# Substitutions in an antibody Fv against a molybdopterin synthase sulfur carrier

The surface covered by the starting binder was a largely hydrophobic patch of strands, together with neighbouring loops, a charged helix and part of the C-terminal tail. It belonged to the target, a bacterial molybdopterin synthase sulfur carrier subunit. All structures and binding effects described here were predicted by computation, and none was measured.

Target sequence: MPEVTLRLYSVLREIVGEGKIIMNVPEGSSVKELIRSLFDQYKEKFIERYGSLFKKKNMEERFLVFINNNPISSLNGFETKLKDKDKVEILEPISGG

Starting Fv: VH: EVKLLESGPGLVQPSQTLSLTCTVSGFTGRLYTDSWVRQPPGKGLEWIAAINFDGNTYYNSALKSRLSINRDTSKSQVFLKMNSLQTEDTAIYFCTRTDLQTGGSYWGPGTMVTVSS VL: DIQMTQSPPSLSASLGDKVTITCQASQDIVLMLAWYQQKPGKAPRQLIRYANVLSLGTPSRFSGSGSGRDFSFSISNVASEDIASYYCLQPFGLSTFGAGTKLEIK

Predicted complex (target, then binder):
């Protein structure tokens, strides 16, 4: 199983309680699936923070993701597949706030 | 093609209220921020206000008491009001949209505002 | 507010030189930094986003690097059309610009 290092910032760091975690993901997992697993694991805190927005389709699209210093918009977006030893940074991009 | 265009009064007097409009066309993203940036003659860029796609507003702390940013999403327009104008508010005012998913930024050509009696 | 310390305030270069401009953020902004070029009388043009990603139409002689608090912008093989002012911008939280760097060709 690929092992990835997540670095979490701002809201995500507060929800998870840590700024860095190590996760093992199923072979062929996408960024979308990784983010949804975080949503499931910390569901109560995500609901507390986002309320009804948390239930919206494509909630993961609120988050900016870098893999090895590359934004996923330069890769395959949220369908980008994770590889062993990937360094994944996730944050909510908020301009001015 | 994404295009932004500012419109404003050009010349205004001190103590008056500035009203600027930015019209955006050709943008297809869902997650974006619209901002106003000004540049006094011969000086650097100063970010002054923003409104996110979700309606949240943000203001430069030094100017916040005089600023209001609003929008009309049905017309793809963003508005800036600045009260109690002073001569040091003379600047070129730009509007800009940042796509929060790609990081790409789009700018209007700017509109000159001169505050003079 | 996040402060951006940009240096140097001005540069003089010969054609073909490599020049480097730096920005330091007052707190960790991850990769949330863009570099802008502005020619006199024109709107700013984004050259680089997310610290190191070339924006559409940016020549490959432009590059960016850094993360966290320390960021660099370089122009290799400086050309006459690169005469401009350059600004870093952090859009994280309340957006802020660096003070700018004026590039001249001697």
């Amino acid at each position: 199983m690929p092992e990835v290092t997540l670095r979490l910032y701002s809201v995500l760091r507060e929800i998870v309680g840590e700024g860095k975690i190590i996760m093992n993901v199923p072979e062929g997992s996408s960024v979308k699936e990784l983010i949804r697993s975080l949503f499931d694991q910390y569901k109560e805190k995500f609901i507390e923070r986002y309320g009804s927005l948390f239930k919206k389709k494509n909630m993961e699209e609120r988050f900016l993701v870098f893999i090895n210093n590359n934004p996923i918009s330069s890769l395959n977006g949220f369908e980008t597949k994770l590889k062993d030893k990937d360094k994944v940074e996730i944050l909510e991009p908020i301009s001015g706030g | 093609e994404v295009k932004l265009l500012e419109s404003g009064p050009g010349l205004v007097q001190p103590s008056q209220t500035l009203s600027l409009t930015c019209t955006v066309s050709g943008f297809t993203g869902r997650l974006y921020t619209d901002s106003w940036v000004r540049q006094p003659p011969g000086k650097g860029l100063e970010w002054i206000a923003a409104i996110n796609f979700d309606g949240n507003t943000y203001y430069n702390s030094a100017l916040k008491s005089r600023l209001s940013i609003n929008r009309d999403t049905s017309k793809s327009q963003v508005f800036l009001k600045m009260n109690s104008l002073q001569t040091e508010d003379t600047a070129i005012y730009f509007c800009t949209r940042t796509d929060l998913q790609t990081g790409g930024s789009y700018w209007g050509p700017g509109t000159m505002v001169t505050v003079s009696s | 507010d996040i402060q951006m310390t940009q240096s140097p305030p001005s540069l003089s270069a010969s054609l073909g030189d490599k020049v480097t401009i730096t920005c330091q953020a007052s707190q960790d902004i991850v990769l949330m930094l863009a570099w802008y070029q502005q020619k006199p009388g024109k709107a700013p043009r984004q050259l680089i986003r997310y610290a190191n990603v070339l924006s559409l139409g940016t020549p490959s002689r432009f590059s960016g690097s850094g993360s966290g608090r320390d960021f660099s912008f370089s122009i290799s093989n400086v050309a006459s059309e690169d005469i401009a002012s350059y600004y870093c911008l952090q859009p994280f939280g309340l957006s802020t610009f660096g003070a700018g760097t004026k590039l001249e060709i001697k």

Binder residues carry the prefix H: (heavy chain) or L: (light chain), and target residues carry none. Numbering is sequential along each chain, not by an antibody scheme. Each candidate was built on the best design so far, called the parent, and compared with it.

## 1. H:N52H

H:N52, in CDR-H2, only grazed I94 in the target's tail. With histidine there, predicted binding appeared diminished. The candidate had no reliable pose, so contacts could not explain the loss.

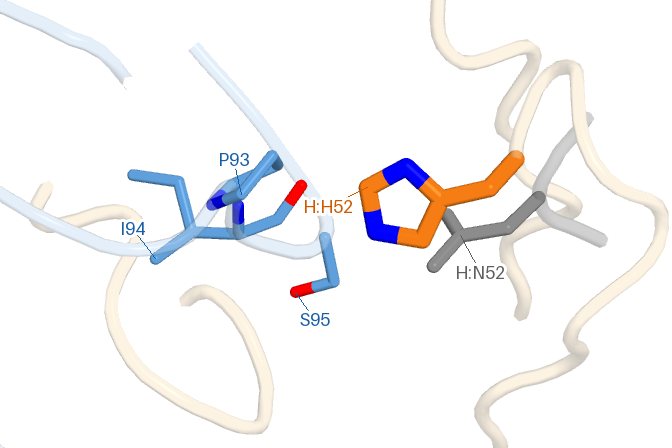
H:N52H near P93, I94 and S95, with the old side chain gray, the new one orange and target residues blue. In every panel, a dashed line is a polar contact in that particular model; the text goes by what most predictions agree on, which may be fewer bonds.

## 2. L:L31F

L:L31, in CDR-L1, lay against F66 and N69. Compared with the parent, the binder carrying L:L31F showed a loss of predicted affinity. Its placement was uncertain, but the ring may have been too bulky for a site that suited leucine.

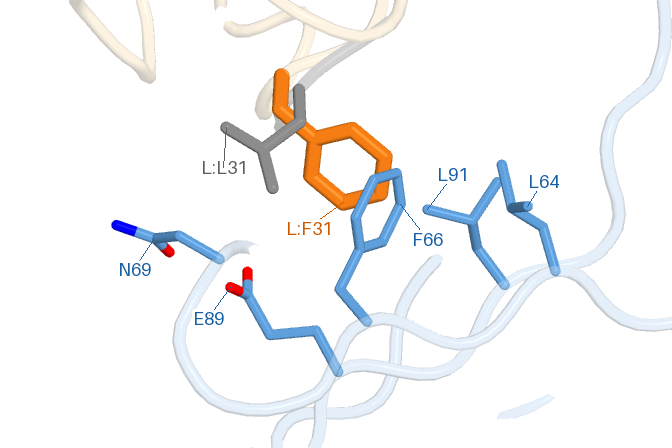
L:L31F laid onto the parent's pose, near L64, F66, N69 and L91.

## 3. L:L31Y/L:F92L

This candidate replaced the same leucine and also L:F92, a CDR-L3 residue that brushed L91 and E92. Its modelled affinity was far lower than the parent's. No dependable pose emerged, and the loss could not be divided between the substitutions.

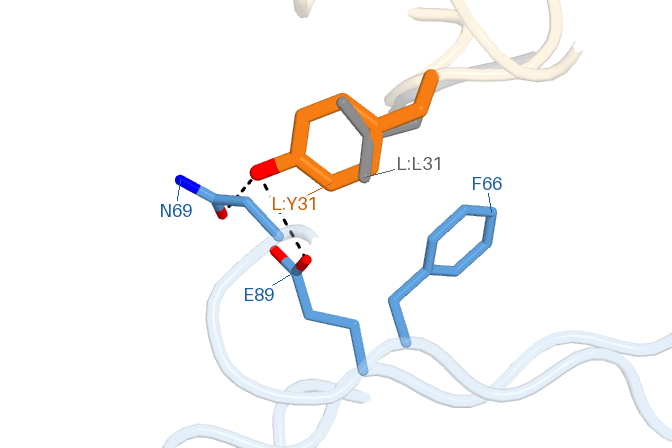
L:L31Y near F66, N69 and E89.

## 4. L:M32R/L:G93R

L:M32, in CDR-L1, rested on L64 and L91, while L:G93 in CDR-L3 hardly reached I94. Predicted affinity decreased following the two substitutions. The binding geometry was unresolved. Either arginine could have been responsible, since both brought bulk and charge beside hydrophobic residues.

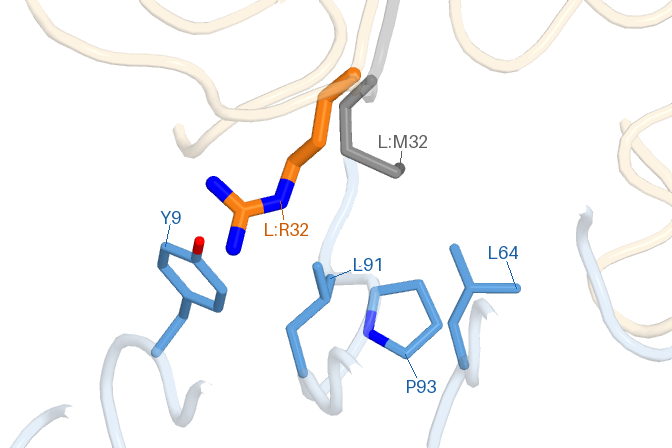
L:M32R laid onto the parent's pose, near Y9, L64, L91 and P93.

## 5. H:F53W/L:L31N

H:F53, in CDR-H2, skimmed R62, and L:L31 contacted F66 and N69. With both replaced, predicted binding appeared greatly diminished, and no credible pose was found. Polar asparagine may have been a poor partner for F66, though the tryptophan could also have contributed.

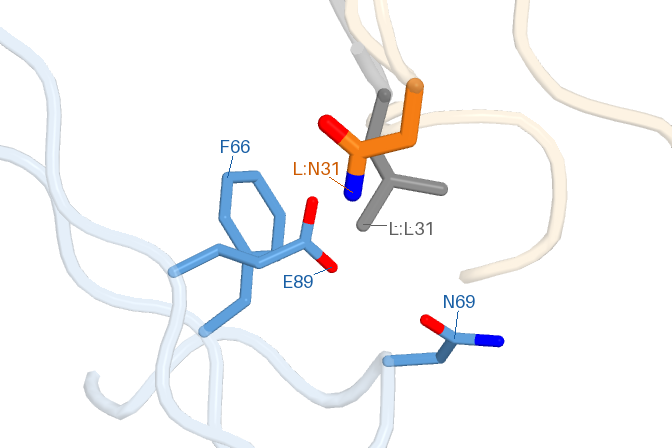
L:L31N laid onto the parent's pose, near F66, N69 and E89.

## 6. H:T102A/L:Y50N

H:T102, in CDR-H3, made marginal contact with S73, whereas L:Y50 in CDR-L2 spanned L64, F66 and P71. The candidate showed a loss of computed affinity and could not be placed reliably. Removing the ring from that hydrophobic cluster was a plausible cause, but it was not tested alone.

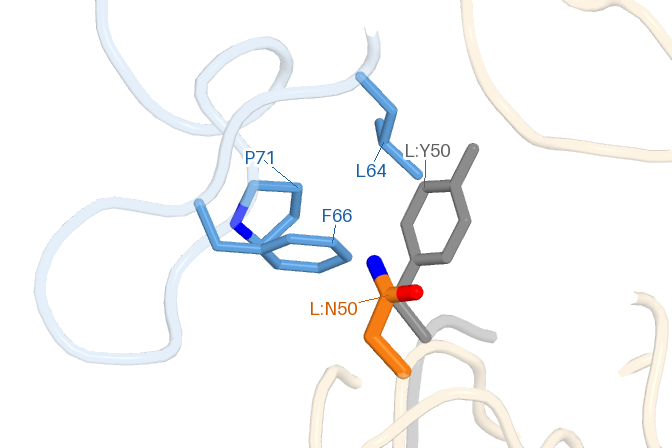
L:Y50N laid onto the parent's pose, near L64, F66 and P71.

## 7. L:F92T

L:F92 had only light contact with L91 and E92. The threonine variant's predicted affinity was lower than the parent's, and its pose was uncertain. Both smaller replacements here had appeared in weaker predicted binders, suggesting that the ring mattered more than its contacts implied.

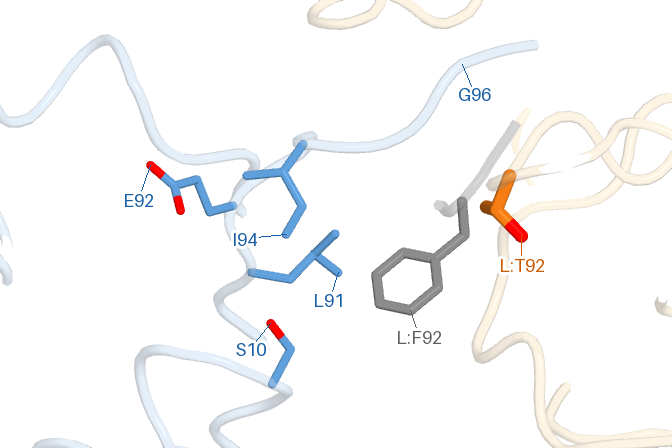
L:F92T near S10, L91, E92 and I94.

## 8. H:Y58H

H:Y58, in CDR-H2, leaned on I94 and G96. Predicted affinity was roughly maintained following H:Y58H. Histidine only grazed I94, G96 and G97, while H:L100 gained contact with P93 and L:M32 with F66, perhaps compensating. The parent was kept.

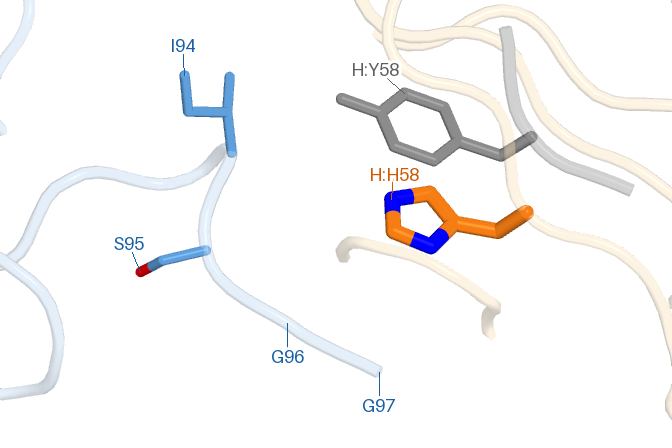
H:Y58H beside I94, S95, G96 and G97.

## 9. L:N52H

L:N52, in CDR-L2, hydrogen-bonded to the backbone of N69. In the presence of L:N52H, predicted binding appeared enhanced, and this candidate became the parent.

Histidine kept the bond, while H:L100 met P93 and L:M32 met F66. Those two contacts had also appeared in candidate 8 without benefit, so they did not explain the gain by themselves. The rigid ring may have presented its hydrogen-bonding group more favorably.

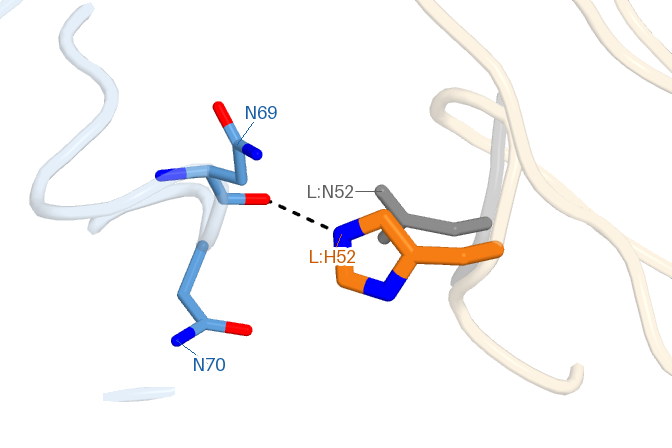
L:N52H beside N69 and N70.

## 10. L:H52K

The new L:H52 was bonded to the N69 backbone. The binder carrying lysine instead showed a loss of predicted affinity. Lysine made the same bond, so the contacts did not account for the difference. Its flexibility or charge may have been a cost that asparagine and histidine largely avoided.

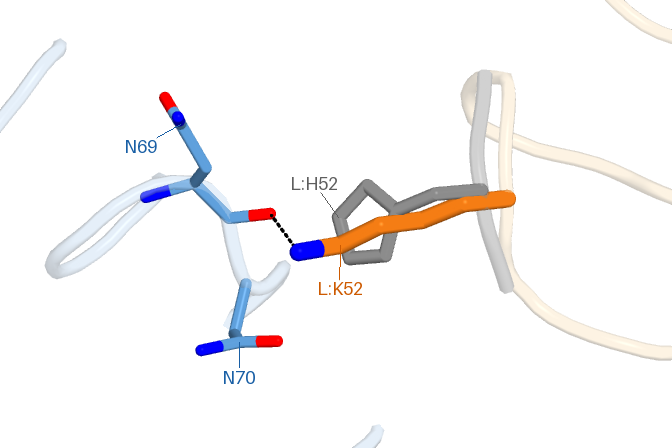
L:H52K beside N69 and N70.

## 11. H:T33V/H:L100I

H:T33, in CDR-H1, had no consistent target contact, and H:L100 in CDR-H3 sat against P93. The double variant's predicted affinity was far higher, and it became the parent.

Valine reached I94, and isoleucine stayed on P93. Elsewhere, H:F53 packed against R62, H:Y58 against I94 and H:Q101 against F78, while L:M32 lost F66. Exchanging a hydroxyl for a methyl plausibly suited the hydrophobic I94, and isoleucine's branching may have settled CDR-H3. Neither substitution was tested separately.

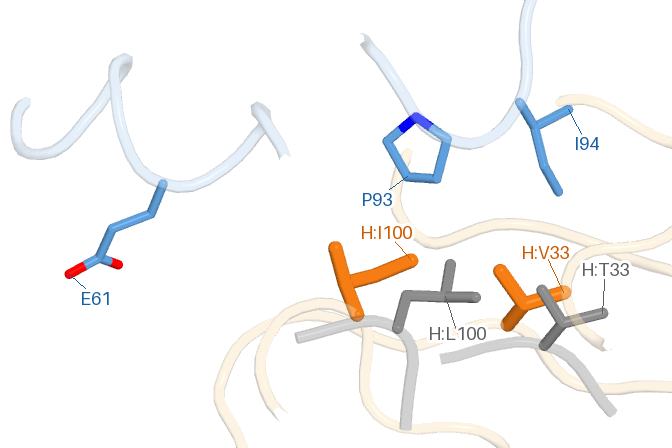
H:T33V/H:L100I near E61, P93 and I94.

## 12. L:P91S

L:P91, in CDR-L3, made no lasting contact with the target. Predicted affinity increased following L:P91S, which was carried forward.

Serine itself only brushed S95, G96 and G97. However, H:V33 moved from I94 to S95 and G96, and H:T98 gained G96. H:L31 lost its packing on R62, and L:M32 its packing on P93. Removing proline's backbone constraint may have let the target's tail settle differently between the two chains.

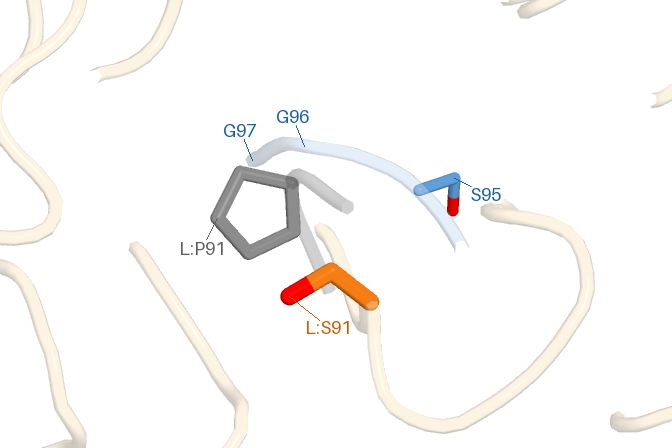
L:P91S near S95, G96 and G97, with the earlier binder laid onto the new pose.

## 13. L:L31F

L:L31 still lay against F66 and N69 when phenylalanine was tried in the current parent. Predicted binding appeared diminished.

The ring kept both contacts, but L:V30 lost F66 and L:Q46 lost its hydrogen bond to the G97 backbone. Relief of a close like-charge approach between H:D54 and E92 evidently did not compensate. The extra bulk probably disturbed the surrounding fit, consistent with candidate 2.

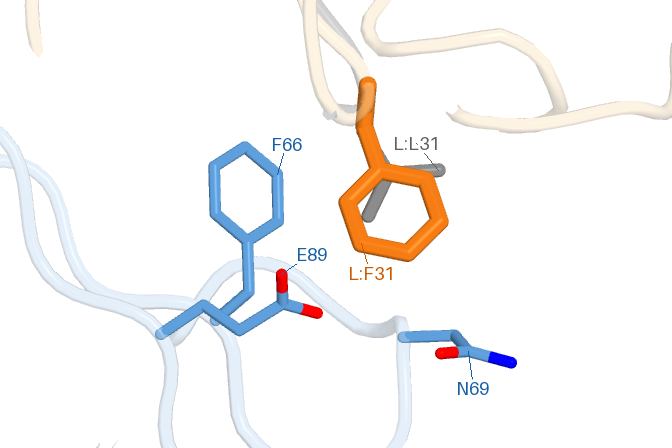
L:L31F beside F66, N69 and E89.

## 14. L:L89I/L:S91Y

In CDR-L3, L:L89 rested on G97, and L:S91 lightly touched S95, G96 and G97. The variant showed essentially no change in predicted affinity, so the parent stayed.

Isoleucine kept G97, tyrosine packed against G96 and G97, and L:Y36 gained packing on G97. Tolerance of so large a residue suggested that the benefit at L:91 had come from losing proline rather than from serine's small size.

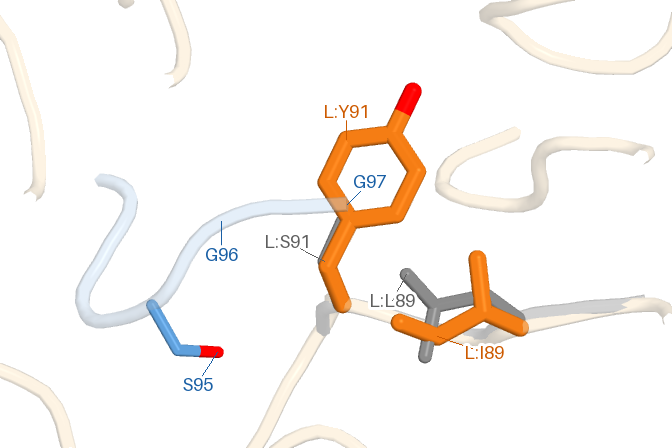
L:L89I/L:S91Y around S95, G96 and G97.

## 15. L:M32P

L:M32 bridged L64, F66 and L91. The proline variant's modelled affinity was lower than the parent's. Proline kept F66 and L91 but lost L64, and L:V30 lost F66 and E89. It probably lacked methionine's reach and may also have bent CDR-L1.

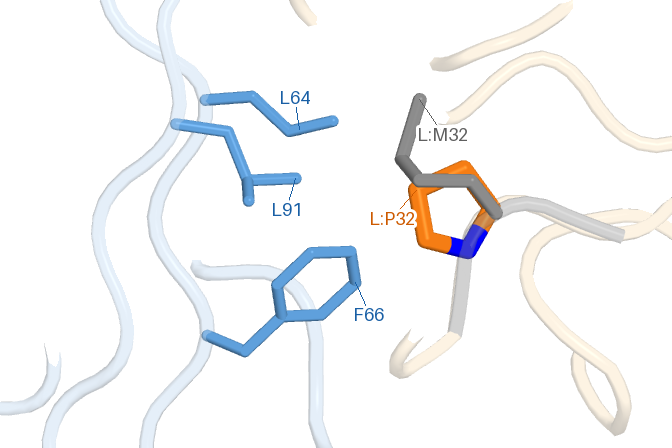
L:M32P near L64, F66 and L91.

## 16. L:L94F

L:L94, in CDR-L3, made slight contact with S95 in this parent. Predicted affinity was about maintained following L:L94F, and the substitution was not adopted. Phenylalanine likewise only skimmed S95, suggesting little role for this side chain. New contacts of H:W47 with G96 and H:A50 with S95 brought no clear benefit.

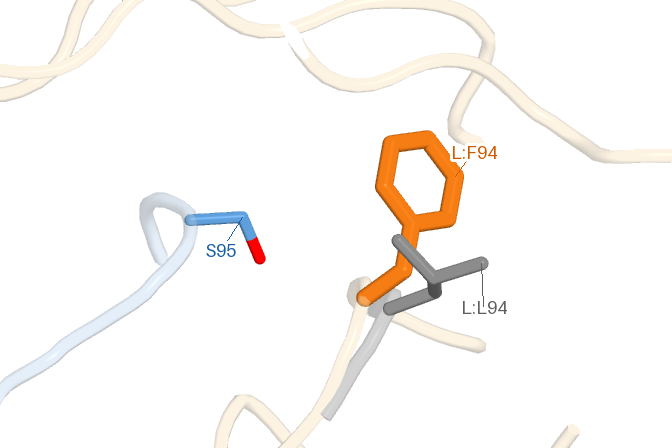
L:L94F beside S95.

## The final design and what the target wanted

The best design was candidate 12, carrying H:T33V/H:L100I/L:N52H/L:P91S. Its predicted binding was far better than that of the starting Fv, and its interface was modelled with confidence.

Final Fv: VH: EVKLLESGPGLVQPSQTLSLTCTVSGFTGRLYVDSWVRQPPGKGLEWIAAINFDGNTYYNSALKSRLSINRDTSKSQVFLKMNSLQTEDTAIYFCTRTDIQTGGSYWGPGTMVTVSS VL: DIQMTQSPPSLSASLGDKVTITCQASQDIVLMLAWYQQKPGKAPRQLIRYAHVLSLGTPSRFSGSGSGRDFSFSISNVASEDIASYYCLQSFGLSTFGAGTKLEIK

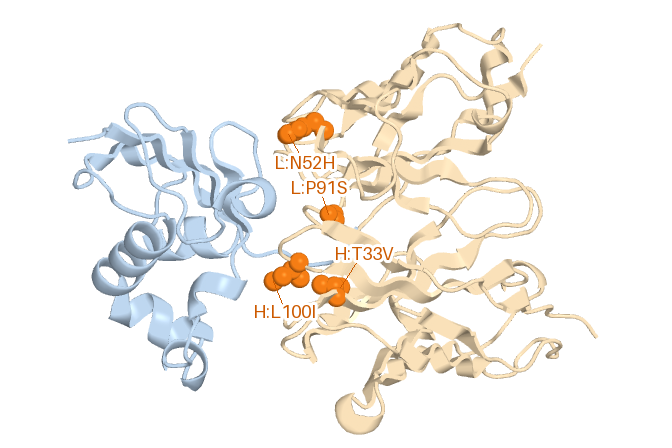
The final complex, with the target pale blue, the binder pale orange and the side chains that differ from the start as orange spheres.

On the strand face of Y9, L64, F66 and L91, the predictions favored closely fitted hydrophobic residues: valine at L:30, leucine at L:31, methionine at L:32, and aromatic rings at L:50 and L:92. At the N69 backbone, they preferred histidine at L:52 to asparagine or lysine.

Along the tail, from P93 to G97, they favored the branched hydrophobic pair H:V33 and H:I100, with no proline at L:91. The tail's backbone took hydrogen bonds from H:T98, L:Y36, L:Q46 and L:S95. On the charged helix, H:R30 formed a salt bridge with E61 and H:D54 with R62, while H:Q101 bonded to the backbone of E61 and F63. None of these polar residues was varied, so their importance was inferred from the model alone.

H:58 tolerated histidine and L:94 phenylalanine, without predicted gain. The predictions argued against phenylalanine at L:31, proline at L:32, threonine at L:92 and histidine at H:52. Less directly, from combined substitutions, they disfavored polar or charged side chains facing the hydrophobic strands.